Mutating a minibinder against YjaB

The target is the putative N-acetyltransferase YjaB from Halomonadaceae.

Target sequence: MIRPAAKEDMPHLVDIWLRASQLAHDFIPAEFWQRRAHDMATRYLPGAETHVLELGGSIIGFAALNGDHLEALFIDPDFQRFGHGTHLMAHAMTCRERITLCVYSRNVRAVSFYRRLGFQSVEDRLEPLSGESETLMAWCRQPNVE

Starting minibinder: SRIVEELRSAFRRFLESGGESEADERALARAFDAARARYDELRAKGGRSEEEERELRELREAMWEVVRVLLRQ

Computed backbone of the complex, before any changes:
């Protein structure tokens, strides 16, 4: 079940963000994420339009959007590779005419994942904190004849 | 907007420290809170001027630049 995030969800979402980020971004020290978990839960994430994937009363993942830009898509590491990311993205795509996002270019699995969903690479640029290359990707819904 | 400029400045200092300066991170947090408060104030208004609409967009963009760095996938 996909639902809007509630204020009470923030600690769980941030726990997923923390664990998934540490696994996905081994070129960034793990303590970076740990140090910011409290502020992420209380200050930064609550302002986002966030969609939560819940299974059996457990939060499995989330997607955070800012207008047409997907800022985050995180799946609990224990539940990755079961199609949950596709499920969340399908939901986000029903809610939008276009979506843009950035991923680190070295995250080939994520780039491939978004490409399979119909996103196309637009440009590469440097991410300002890490200095790592990031790829801007975009998807646009095909118009329906109405 | 002075609030937008202060947030962007605090963010730049945070980036220049590689995220390792506690003082710069606290300054960023304070500037972000101020930007959020102003954003919420403008969002609550019904008849915003063109200048206020511009400030609303700038506040949103400045705040999301900060969040985007932290949520990077």
């Amino acid at each position: 079940m996909i639902r809007p995030a509630a204020k009470e969800d923030m600690p769980h979402l941030v726990d997923i963000w923390l664990r998934a980020s540490q696994l996905a971004h081994d070129f960034i020290p793990a303590e970076f994420w740990q140090r910011r978990a409290h502020d992420m839960a209380t200050r930064y994430l609550p302002g986002a339009e966030t969609h939560v994937l819940e299974l059996g009363g457990s939060i499995i993942g989330f997607a955070a959007l800012n207008g047409d830009h997907l800022e985050a898509l995180f799946i609990d590491p224990d539940f990755q590779r079961f199609g949950h990311g596709t499920h969340l993205m399908a939901h986000a795509m029903t809610c939008r005419e276009r979506i843009t996002l950035c991923v680190y270019s070295r995250n080939v699995r994520a780039v491939s994942f978004y490409r399979r969903l119909g996103f196309q690479s637009v440009e590469d640029r440097l991410e300002p904190l890490s200095g790592e290359s990031e790829t801007l990707m975009a998807w646009c819904r095909q118009p329906n004849v109405e | 907007s002075r609030i937008v400029e202060e947030l962007r400045s605090a963010f730049r200092r945070f980036l220049e420290s590689g995220g390792e300066s506690e003082a710069d991170e606290r300054a960023l947090a304070r500037a972000f809170d101020a930007a959020r408060a102003r954003y919420d104030e403008l969002r609550a208004k019904g008849g915003r001027s063109e200048e206020e609409e511009r400030e609303l967009r700038e506040l949103r963009e400045a705040m999301w630049e900060v969040v985007r760095v932290l949520l990077r996938q």

All structures and effects described here are predictions, not measurements.

What do F32Y and R36H in helix 2, with W64G and V69T in helix 3, do to the starting design, our first reference? Computed binding stays about level, so the reference stands. Y32 still lies against target R43 and Y44, and T69 against target L129, while position 36 has little contact to lose. Glycine gives up the tryptophan's packing with target A48, N66 and E71, suggesting that this ring is dispensable.

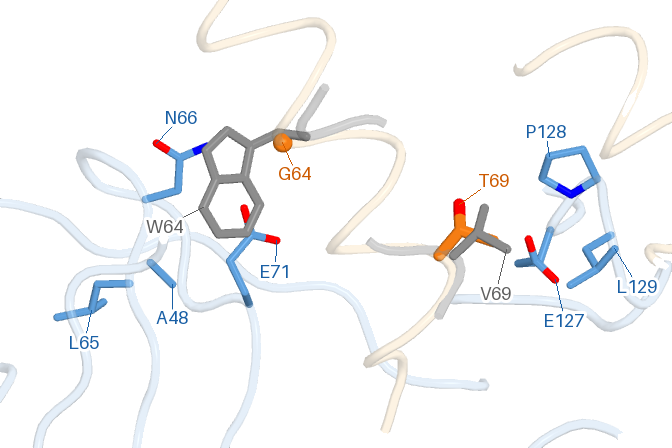
W64G and V69T near target N66, E71 and L129, with old side chains gray, new ones orange and target residues blue. In every panel, a dashed line is a polar contact in that particular model; the text follows the consensus of the predictions, so the two can differ.

How does V67L in helix 3 fare alone? Computed binding goes down sharply. The valine rests against target Y44, whereas the variant has no reliable placement, so contacts cannot explain why a slightly longer side chain costs so much.

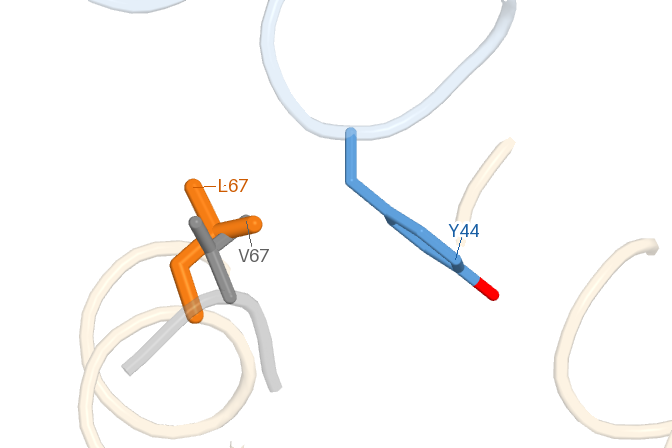
V67L beside target Y44, overlaid on the reference pose.

What about F14A, R68M, L70F and Q73I together? Computed binding falls steeply, and the pose becomes uncertain. In the reference, binder F14 touches target L129 and binder L70 meets target M40 and Y44. Methionine cannot keep R68's salt bridge to target E71, nor can isoleucine replace the terminal glutamine's hydrogen bond to target Y114. Any of these mutations could be responsible.

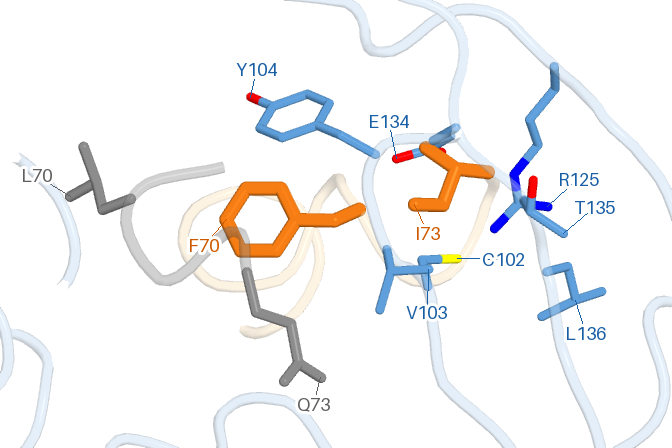
Q73I and L70F overlaid on the reference pose, with target C102, V103 and Y104.

Does D33S in helix 2 make a difference? Computed binding goes up, and this variant becomes the reference. The aspartate's salt bridge to target R43 gives way to a hydrogen bond from serine, and binder A29 and R36 gain hydrogen bonds to that same residue. The smaller side chain may let the helix settle more comfortably there.

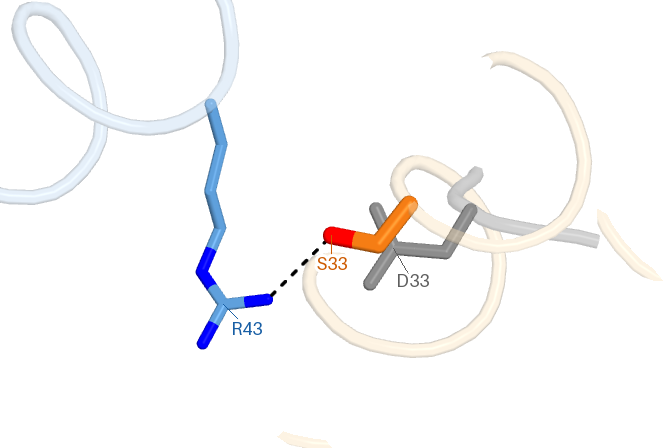
D33S beside target R43.

What follows from adding E20Q, R60L and W64G? Computed binding drops a long way. Binder loop residue 20 loses its salt bridge to target R35, and position 60 in helix 3 loses one to target E49. G64 only grazes target N66 and E71. Since the first trial tolerates W64G, the lost charge pairs are plausible causes, though neither is isolated.

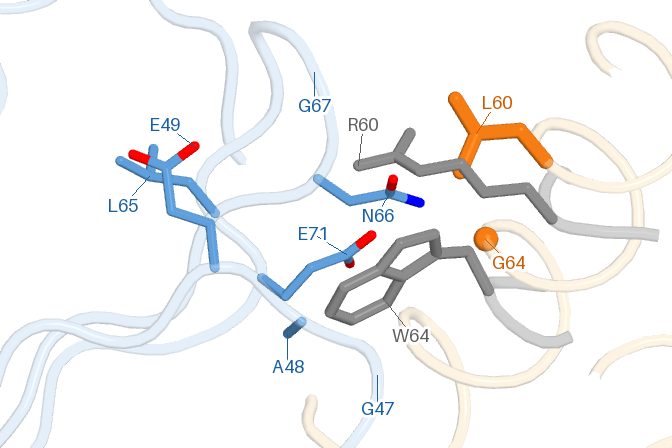
W64G and R60L near target E49, N66 and E71.

Where do L15I, E25D, V67L and L71F lead? Computed binding rises, and all four mutations enter the reference. Near the end of helix 3, F71 keeps the leucine's contacts with target W17, M40, L45 and A72 and also reaches target E71 and F74, so its ring may fill this largely hydrophobic pocket better. L67 spans target Y44 and E71, I15 stays against target P128 and L129, and D25 keeps a salt bridge to target R36. V67L is very costly alone, so its effect seems to depend on the surrounding sequence.

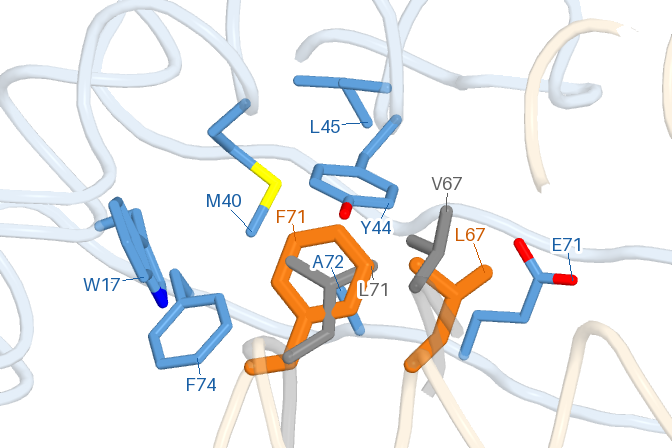
L71F and V67L among target W17, M40, Y44 and F74.

What does W64G do by itself? Computed binding is essentially unchanged, and the reference is kept. The tryptophan now lies against a broad patch including target H69, E71 and C102, nearly all of which glycine abandons. Extensive contact apparently need not mean a large contribution.

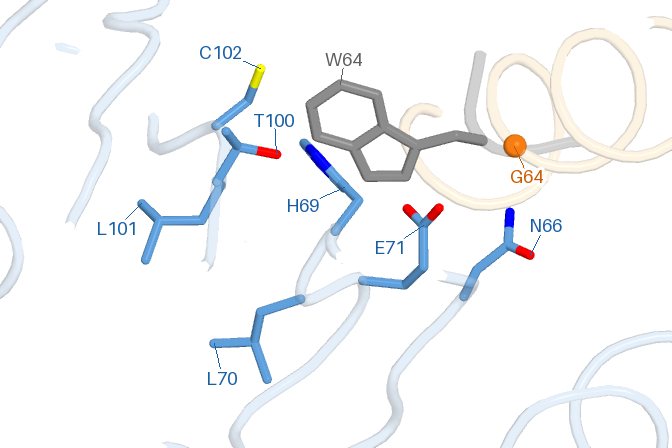
W64G near target H69, E71 and C102.

And R36N by itself? Computed binding goes far down. The binder's arginine reaches from helix 2 to hydrogen bond with the backbone of target Y44, while the shorter asparagine merely brushes target P46 and G47. Binder E20 also loses its salt bridge to target R35, and binder Y39 its contact with target N66, so the cost may be partly indirect.

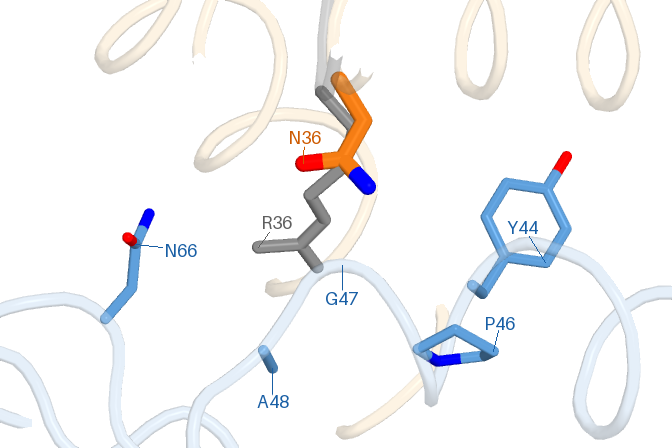
R36N near target Y44, P46 and G47.

How do E20D, R36K and R72K, which all preserve charge, compare? They send computed binding sharply down. D20 still pairs with target R35, and K72 in the binder's tail keeps the arginine's partners, including target Y104 and E127. K36 bonds to the backbone of target G47 instead of Y44, and binder Y39 and R60 lose contact with target N66. These modest changes do not clearly explain so large a fall.

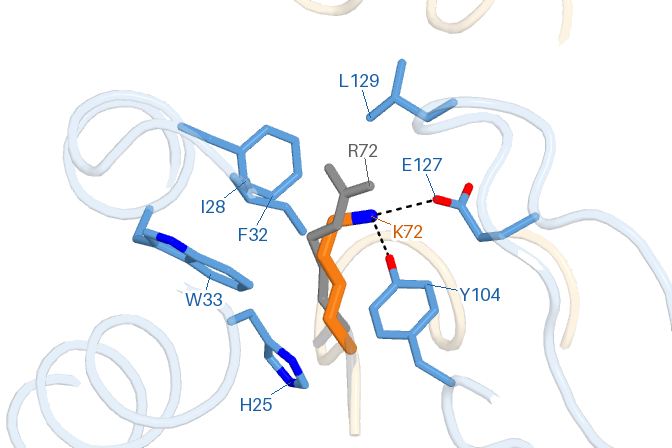
R72K among target H25, W33, Y104 and E127.

What happens with I15V, R30S, L67I and L70Y? Computed binding declines steeply, and the pose shifts. V15 no longer reaches target L129, nor I67 target E71, while position 30 hardly participates either way. Binder L70 rests on target Y44, but tyrosine extends to target W17, F32, R36 and M40 as well. Its bulk may displace the binder, whose A29 loses hold of target Y44.

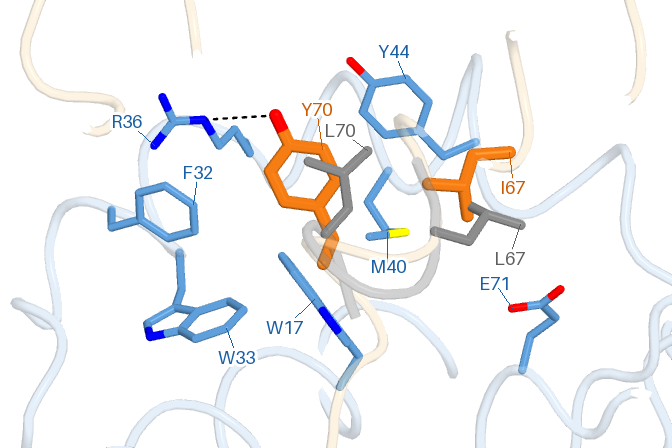
L70Y and L67I near target W17, R36, Y44 and E71.

What is the effect of L28D, A29S and E61D? Computed binding is much lower, with no dependable pose to inspect. In the reference, binder A29 nestles against target D39 and Y44, binder L28 skims that tyrosine, and binder E61 hydrogen bonds to target H69. Added polarity in helix 2 may suit the aromatic surface poorly, though shortening residue 61 could also matter.

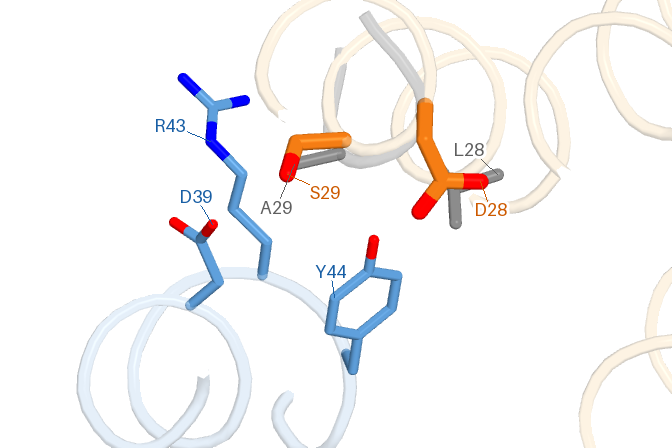
A29S and L28D overlaid on the reference pose, beside target D39, R43 and Y44.

How does the binder's C-terminal end respond to L70A, F71W and Q73N? Computed binding plunges, and the binder cannot be placed with confidence. Alanine offers target Y44 less surface, tryptophan may overfill the pocket around F71, and asparagine may be too short for the glutamine's hydrogen bonds to target L73 and Y114. The trial cannot separate these possibilities.

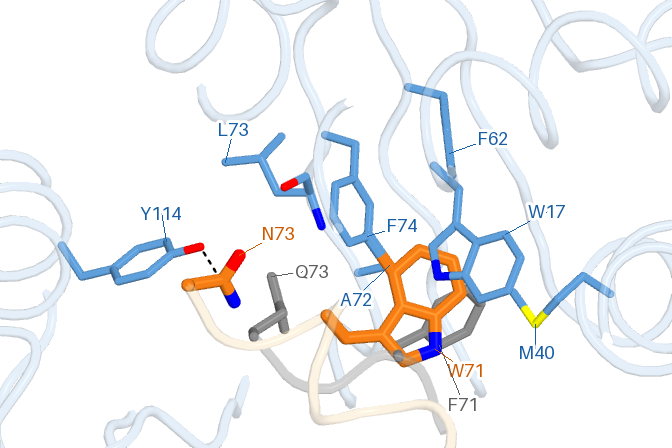
F71W and Q73N with target W17, M40, F74 and Y114.

What if R36N, R60L and W64G are combined? Computed binding goes up, making this the reference. N36 and G64 make only glancing contact, while L60 lies against target N66 and G67 and hydrogen bonds to that asparagine through its backbone. Binder L28 and V66 gain packing with target Y44, and binder F32 with target R43. Alone, R36N is very harmful and W64G neutral, so the mutations appear interdependent. Perhaps trimming these long side chains together lets helices 2 and 3 seat more closely.

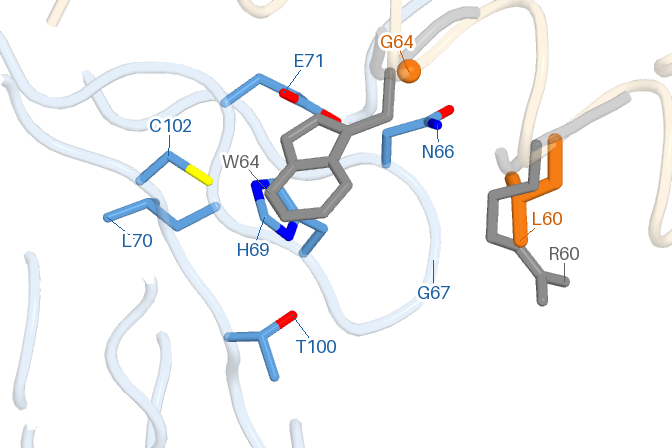
W64G and R60L near target N66, G67 and E71.

What comes of L28Y, R30A, F32M and L67Y? Computed binding goes down heavily as the pose shifts. Y28 leaves target Y44 for target F32 and R36, and M32 loses the phenylalanine's contacts with target R43, Y44 and G47. Y67 reaches target D39 and M40, while A30 has no stable partner. The larger rings may crowd the cluster around target Y44.

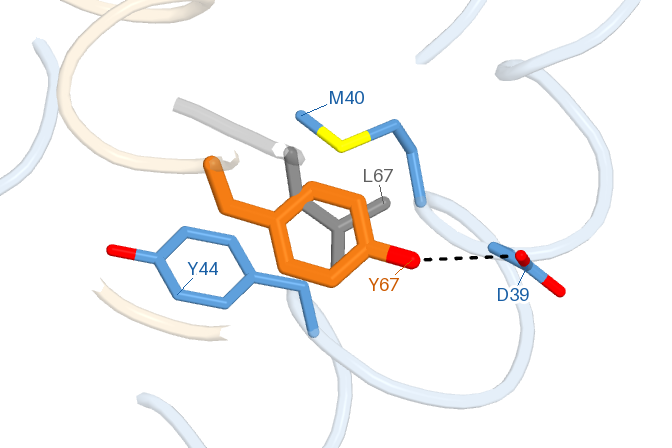
L67Y near target D39, M40 and Y44, with the old binder overlaid on the new pose.

Does it matter if D25E, S33D, L67V and F71L restore their starting residues? Computed binding drops greatly, and the binder adopts a different pose. E25 trades salt bridges with target R35 and R36 for contact with target F27, and D33 leaves target R43 for target R36. V67 and L71 still find hydrophobic partners, but both lose target E71. The mutations at 36, 60 and 64 may rely on some of the residues removed here.

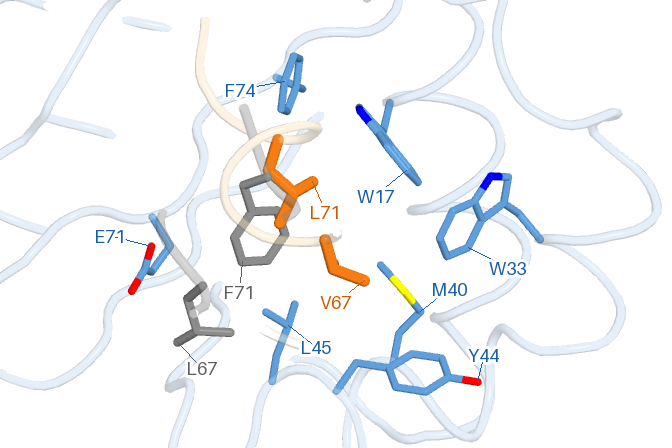
F71L and L67V among target W17, W33, M40 and Y44.

Suppose D25E, L67V and F71L come with L60N instead, leaving S33 in place? Computed binding again goes far down, this time without a trustworthy pose. Keeping the serine is therefore not enough in this combination. Smaller side chains at 67 and 71 may loosen the hydrophobic fit, and asparagine may not replace L60's packing against target N66 and G67.

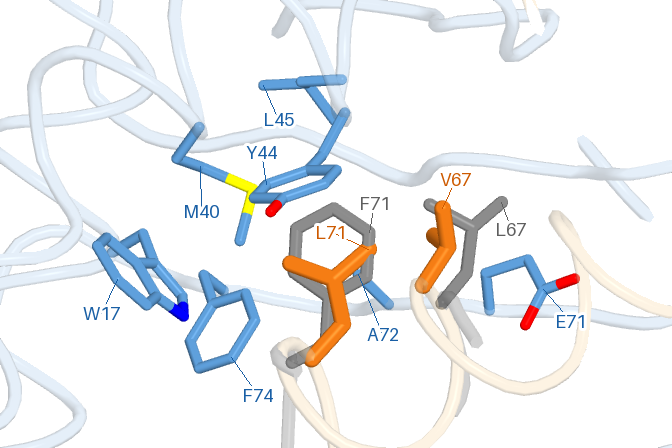
F71L and L67V with target W17, Y44, A72 and F74.

How do S33D, N36Q, L60Q and F71L fare? Computed binding goes down, though less severely. D33 regains its salt bridge to target R43, and Q36 remains peripheral. Q60 keeps the backbone hydrogen bond to target N66 but loses the leucine's packing, and L71 no longer reaches target L45 or F74. The restored charge pair seems not to offset the lost contacts.

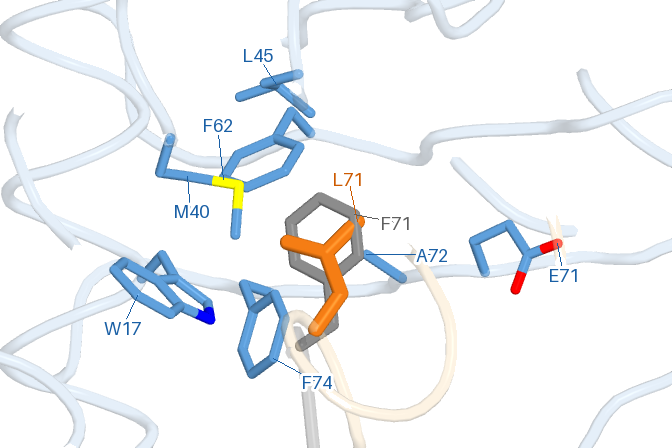
F71L among target W17, M40, L45 and F74.

The best design overall carries L15I, E25D, D33S, R36N, R60L, W64G, V67L and L71F. Its computed binding is far above that of the start, and its interface is predicted with confidence.

Final sequence: SRIVEELRSAFRRFIESGGESEADDRALARAFSAANARYDELRAKGGRSEEEERELRELLEAMGEVLRVLFRQ

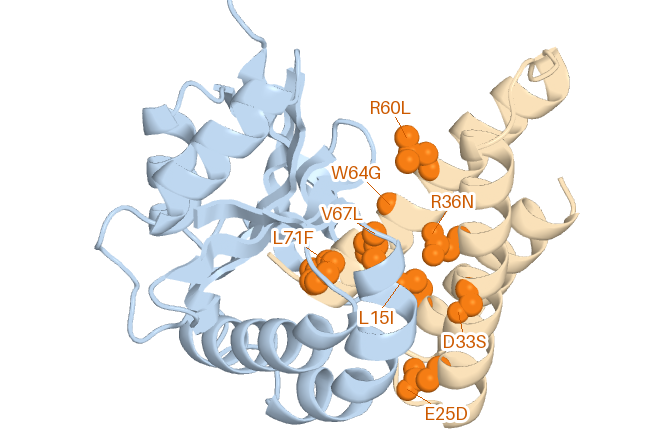
The final complex, with the target pale blue, the binder pale orange and side chains that differ from the start as orange spheres.

The predictions favor a binder with phenylalanine at 71, in the pocket lined by target W17, M40, L45 and F74, and with L28, A29, F32, V66, L67 and L70 forming a hydrophobic cluster around target Y44. Binder F14, I15 and V69 cover the target loop at L129. Around these patches, the favored design pairs acidic residues at 20 and 25 with the target's R35 and R36 patch, serine at 33 with target R43, and arginines at 68 and 72 with target E71 and E127. Glutamine at 73 hydrogen bonds to target Y114 and nearby backbone. Most of these preferences are inferred from contacts and grouped mutations, with only the gain from S33 isolated.

Position 64 appears to need no side chain, while N36 and L67 are favored only alongside their accompanying mutations. The predictions disfavor combinations that put aromatic rings at 67 or 70, replace F71 with tryptophan or leucine, make 28 and 29 polar, or alter the tail's R72 and Q73.